The target was the small subunit of exodeoxyribonuclease 7 from Corynebacterium, or possibly one domain of it.

Target sequence: MADNTNNGANNTDNGEQQKFRPLNQLSYEQARDELVEVVKILELGQMSLDESLNYWERGEELAAYCEDYLNGASKRIEQALQQREARNAEAQDEG

Starting binder, a 64-residue minibinder: SARERRARLLAEVVAILAREFGERAARYAAIMSEIAYEEGGEYEFQRVHRFLRRFIRELRERRQ

Computed backbone of the complex, before any changes:
Amino acid sequence: MADNTNNGANNTDNGEQQKFRPLNQLSYEQARDELVEVVKILELGQMSLDESLNYWERGEELAAYCEDYLNGASKRIEQALQQREARNAEAQDEG
Amino acid sequence: SARERRARLLAEVVAILAREFGERAARYAAIMSEIAYEEGGEYEFQRVHRFLRRFIRELRERRQ
Repeated sequence: MADNTNNGANNTDNGEQQKFRPLNQLSYEQARDELVEVVKILELGQMSLDESLNYWERGEELAAYCEDYLNGASKRIEQALQQREARNAEAQDEG
Repeated sequence: SARERRARLLAEVVAILAREFGERAARYAAIMSEIAYEEGGEYEFQRVHRFLRRFIRELRERRQ
């Protein structure tokens, strides 16, 4: 009776793998919130070592994602502001 | 100061993780500690620090 067609393609039947959402579908705040939850889950320690390692690896990915996202966003914003200033300077010279 | 004590405790764990498990693990531990402090201050920082020390111990046993 499992009509789980949305997520059934990943073959998580091994029972050891958690189905984690793809990082590219998370906003920064969603990724940070999941990271906080992963930390809490690991602190409880009510899982096998293998399950703990899965959450630990997810946490490493989330942390890297958050750092890269923030660094990329800062550079993107800074570049856009500099391009806008350069374009304004060109228009002023033409005018 | 409390900030200096937190930095020292974190440095101990980060150094162990970087040496034995790599830079990604060490970076993650630093971020975990930062988030814990932002969410619950000294209390949550200490809880995360205790967890990290226990987790390192378990990982060392797995490597042997």

The site was mostly helical, combining the target's hydrophobic Leu35, Val36, Val39, Leu42, Leu49, Leu53 and Trp56 with charged residues such as Arg32, Glu43, Glu60 and Glu67. Nothing was measured: the structures were predictions, and every outcome was inferred from them.

## Variant 1: Y28A

Alanine replaced Tyr28 in helix 2 of the starting binder, which had no reliable pose from which to read contacts. The variant ranked higher and became the best design so far. Ala28 lay against target Glu60, suggesting that a methyl group fitted where a bulky ring had kept the helices apart.

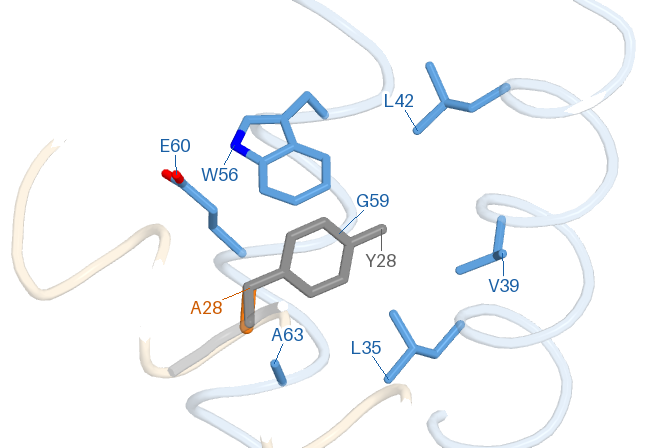
Y28A near target Trp56, Gly59 and Glu60, with the old side chain gray, the new one orange and target residues blue. Here and below, any dashes link polar atoms that lie close in one sampled model; the text counts only contacts that most of the models share.

## Variant 2: R27E

This swap reversed the charge of binder Arg27, which rested on target Glu67 and formed a salt bridge with it. It ranked lower. No dependable pose emerged, probably because an attractive pair had become two repelling acids.

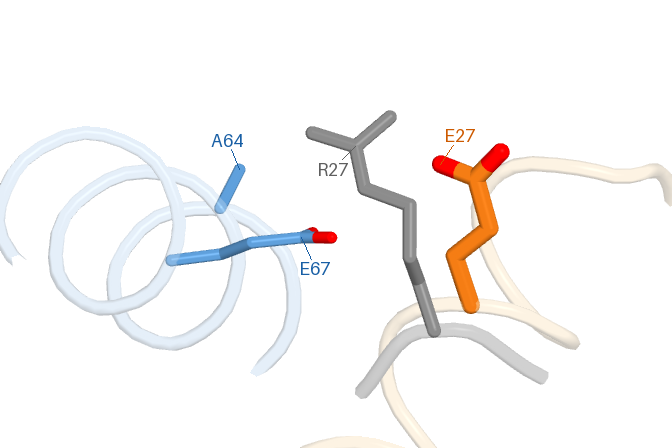
R27E beside target Ala64 and Glu67.

## Variant 3: S33T

Binder Ser33, a helix 2 residue without consistent target contact, became threonine. The result ranked lower, and its placement was uncertain. The contacts did not explain why.

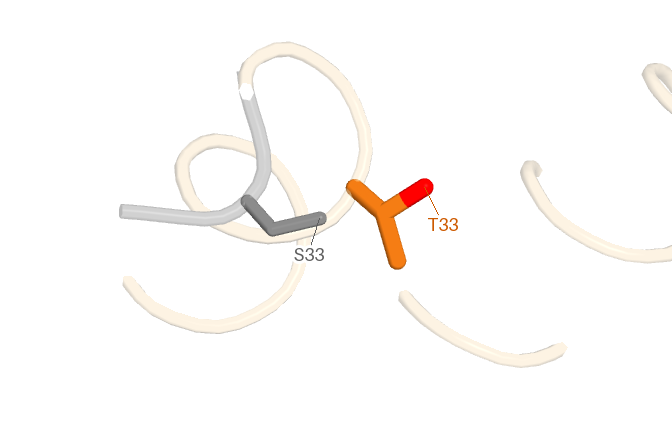
S33T, with no target residue near enough to draw.

## Variant 4: L52F

In helix 3, binder Leu52 leaned on target Trp56 and was exchanged for phenylalanine. This variant ranked below the best design so far. It lacked a clear binding mode, perhaps because the larger, stiffer side chain crowded the tryptophan.

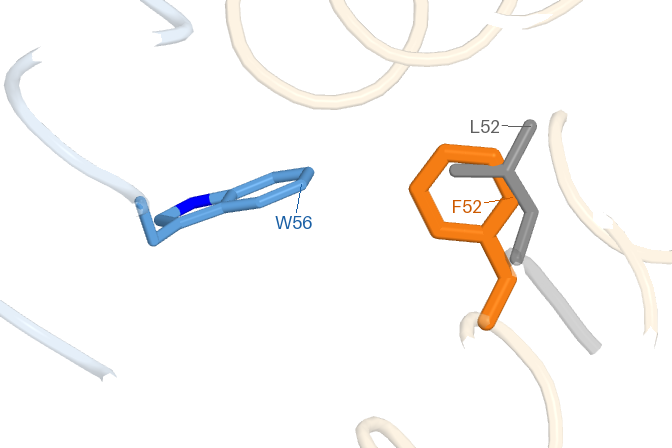
L52F next to target Trp56.

## Variant 5: R24Y

Tyrosine took the place of binder Arg24, which lay against target Glu60. The design ranked far lower and could not be docked with confidence. A rigid aromatic ring may have suited this acidic patch less than a flexible, positive side chain.

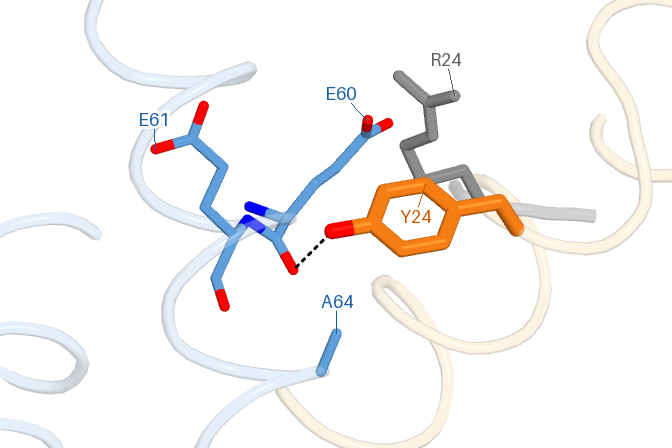
R24Y near target Glu60, Glu61 and Ala64.

## Variant 6: E39P

Binder Glu39, salt-bridged to target Arg32 but also near the like-charged Asp33, became proline. This ranked far lower. The pose was unresolved; besides removing the charge pair, proline may have distorted helix 2, since it cannot donate a backbone hydrogen bond.

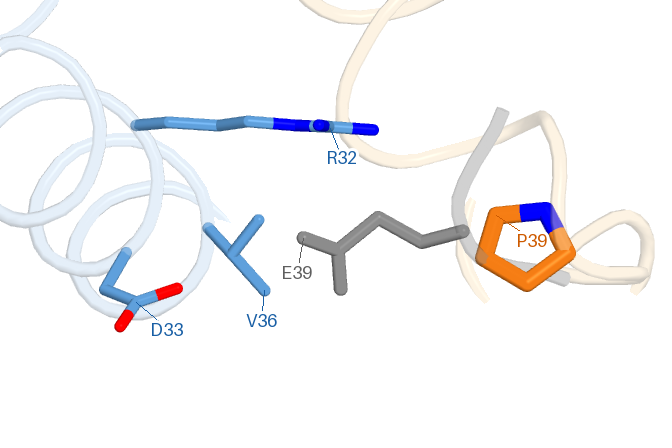
E39P with target Arg32, Asp33 and Val36.

## Variant 7: E39K

The same binder glutamate, paired with target Arg32, was swapped for lysine. The variant ranked lower and had no trustworthy pose. Repulsion from Arg32 plausibly outweighed any attraction to target Asp33, while lysine's compatibility with helices may explain why it cost less than proline.

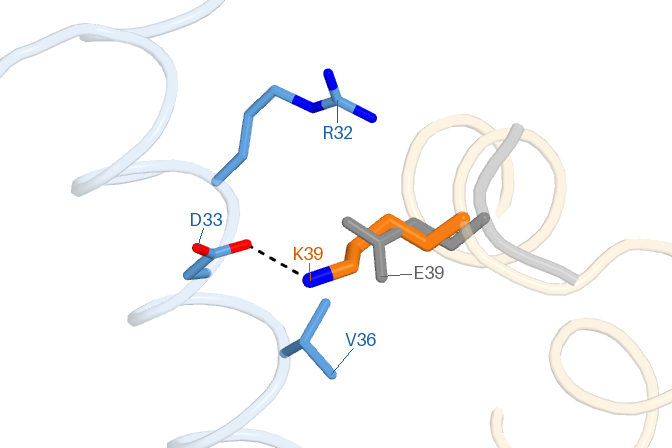
E39K with target Arg32, Asp33 and Val36.

## Variant 8: F55S

Serine replaced binder Phe55, a helix 3 residue pressed against target Trp56. A far lower ranking followed, with no reliable complex predicted. A small polar side chain probably could not cover the tryptophan's broad hydrophobic surface.

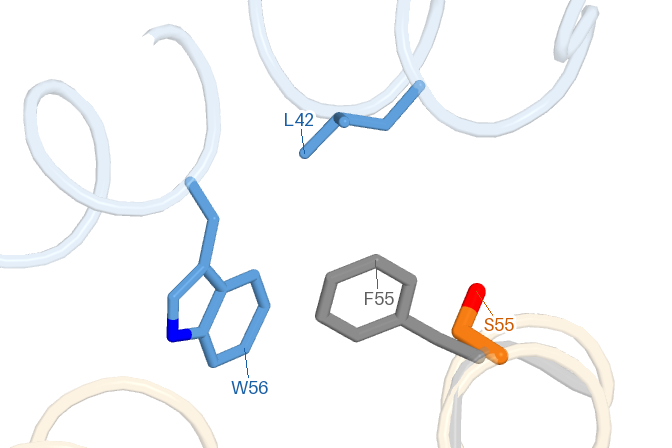
F55S overlaid on the earlier design's pose, near target Leu42 and Trp56.

## Variant 9: R62F

Near the end of helix 3, binder Arg62 touched target Leu49 and was changed to phenylalanine. The ranking was essentially unchanged, so arginine stayed. Phe62 also met Leu49, and its ring apparently offered no net gain over arginine's hydrocarbon stem.

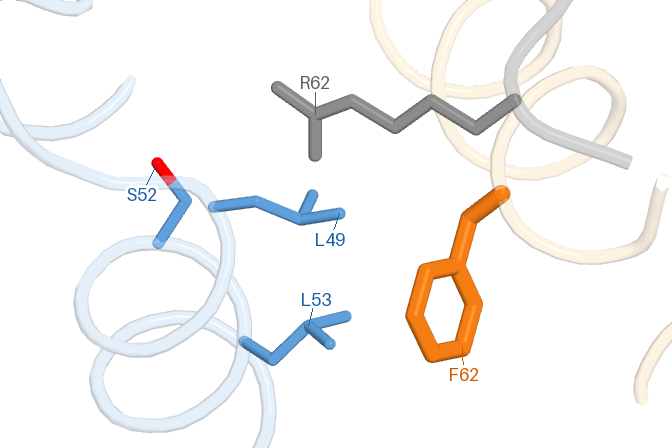
R62F near target Leu49, Ser52 and Leu53.

## Variant 10: I35Q

Binder Ile35, which sat in helix 2 against target Arg32 and Cys66, became glutamine. The swap ranked far lower. It left the binder's position uncertain, likely because a polar amide is costly to bury where hydrocarbon had fitted.

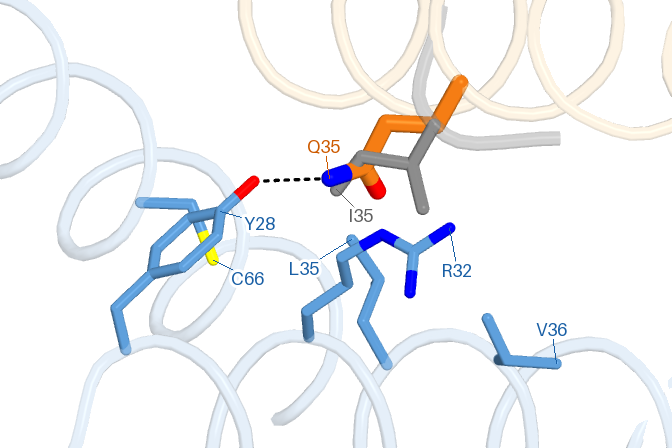
I35Q among target Arg32, Leu35, Val36 and Cys66.

## Variant 11: R62V

Valine replaced binder Arg62, the neighbor of target Leu49. This ranked higher and was carried forward with Y28A. Val62 kept the leucine contact, and elsewhere binder Glu39 no longer sat close to target Asp33. Since phenylalanine had made little difference, compact size may have mattered more than hydrophobicity alone, though the eased repulsion could also have contributed.

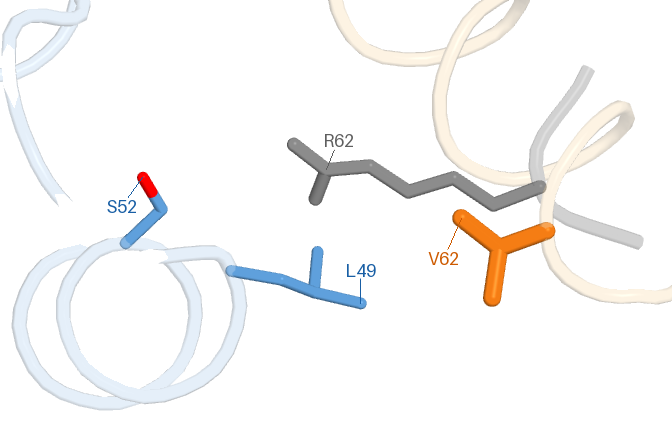
R62V beside target Leu49 and Ser52.

## Variant 12: F51L

Binder Phe51 reached from helix 3 to target Leu42, Glu43 and Trp56, and was swapped for leucine. The variant ranked far below the best design so far. No convincing pose remained, suggesting that leucine, although hydrophobic, lacked the breadth to span those residues.

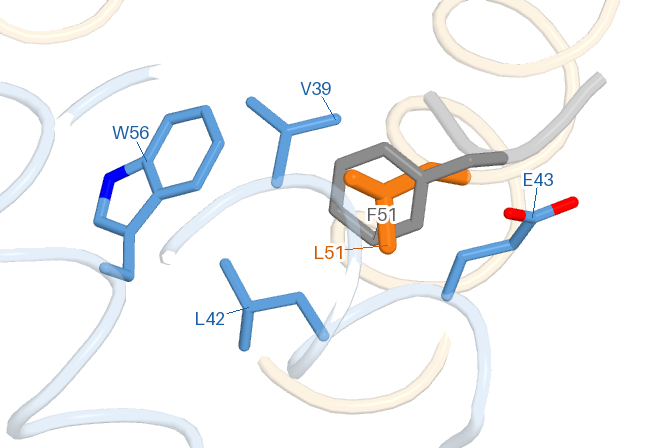
F51L among target Val39, Leu42, Glu43 and Trp56.

## Variant 13: V48F

Phenylalanine replaced binder Val48, a helix 3 residue that only grazed target Val39 and Glu43. It ranked far higher and became the best design so far. Phe48 packed against target Val39, Leu42 and Glu43, probably filling space that valine had left open.

Other contacts shifted too. Binder Ile35 moved from target Arg32 to Leu35 and Val36, and binder Arg24 settled against target Glu60. Binder Glu39 lost its salt bridge to target Arg32, and binder Phe51 its contact with target Glu43.

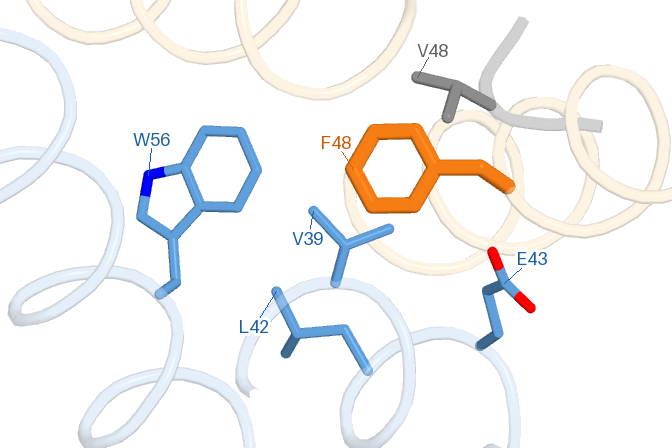
V48F among target Val39, Leu42, Glu43 and Trp56.

## Variant 14: I35V

Binder Ile35, now against target Leu35 and Val36, was shortened to valine. The two designs ranked about level, and isoleucine was retained. Val35 kept both contacts and added target Val39, while binder Glu39 regained its bridge to target Arg32. Together with I35Q, this suggested that nonpolar character mattered more here than exact length.

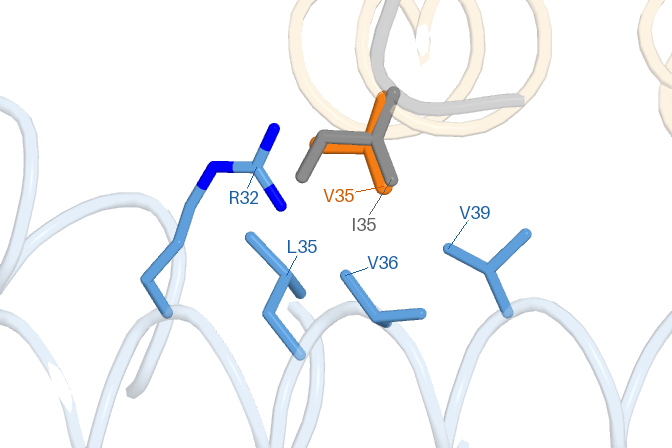
I35V with target Arg32, Leu35, Val36 and Val39.

## Variant 15: R24P

Proline replaced binder Arg24, which by now both packed against target Glu60 and formed a salt bridge with it. The ranking hardly moved, and the swap was not kept. Pro24 only brushed Glu60, so the bridge appeared dispensable. Proline may have been tolerated because this position lay early in helix 2, where it disrupts little hydrogen bonding.

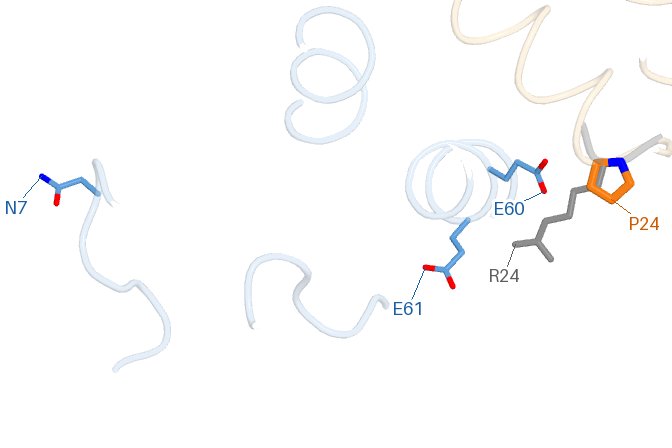
R24P near target Asn7, Glu60 and Glu61.

## Variant 16: R24Y

Binder Arg24, still paired with target Glu60, was again changed to tyrosine, now with Phe48 and Val62 present. The variant ranked lower. This time a pose held, with Tyr24 on Glu60, perhaps because the rest of the interface was better anchored. As proline had been tolerated, the ring's bulk seemed a likelier cause than the lost charge.

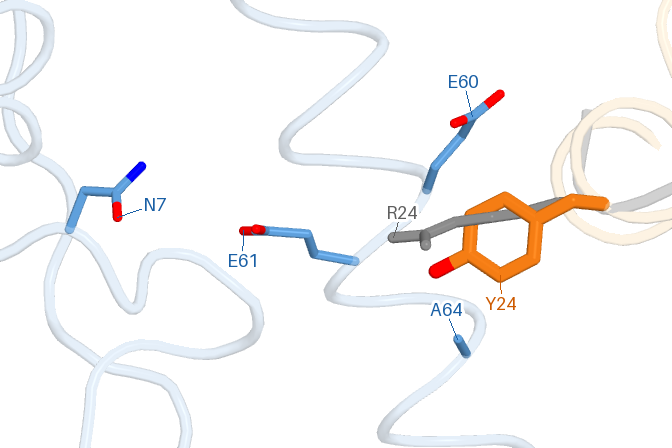
R24Y near target Asn7, Glu60, Glu61 and Ala64.

## The final design

The best design overall carried Y28A/V48F/R62V. It ranked far higher than the start, and its interface was predicted with confidence.

Final sequence: SARERRARLLAEVVAILAREFGERAARAAAIMSEIAYEEGGEYEFQRFHRFLRRFIRELREVRQ

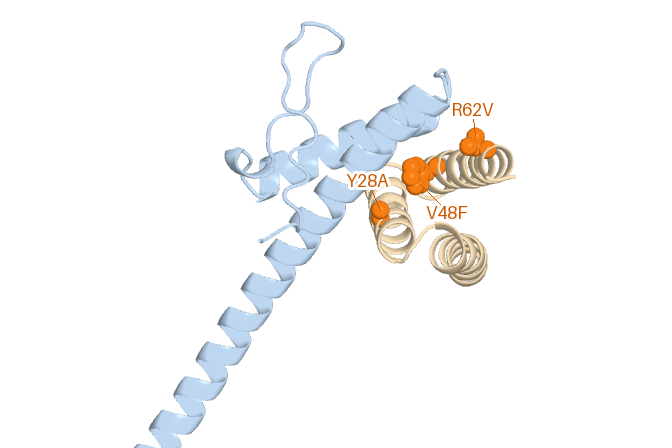
The final complex, with the target pale blue, the binder pale orange and the side chains of Y28A/V48F/R62V as orange spheres.

## What this target wanted

The predictions favored a hydrophobic face on binder helix 3. Phe48 covered target Val39 and Leu42, while binder Phe51, Leu52 and Phe55 gathered around target Trp56, with Phe55 also reaching target Leu49 and Leu53. Size had to match each spot: aromatic rings at binder positions 48, 51 and 55, leucine at 52 and a compact valine at 62.

On helix 2, they favored a small residue at 28 and a branched nonpolar one at 35. Binder Ile31 and Met32 also packed against the target but were never varied. Salt bridges joined binder Arg27, Glu38 and Arg47 to target Glu67, Arg32 and Glu43, respectively, though only Arg27 of these was tested.

The rankings argued against shrinking binder Phe51 or Phe55, tyrosine at 24 or 28, phenylalanine at 52, threonine at 33 and a polar amide at 35. They also disfavored proline at 39 and charge reversal at 27 or 39.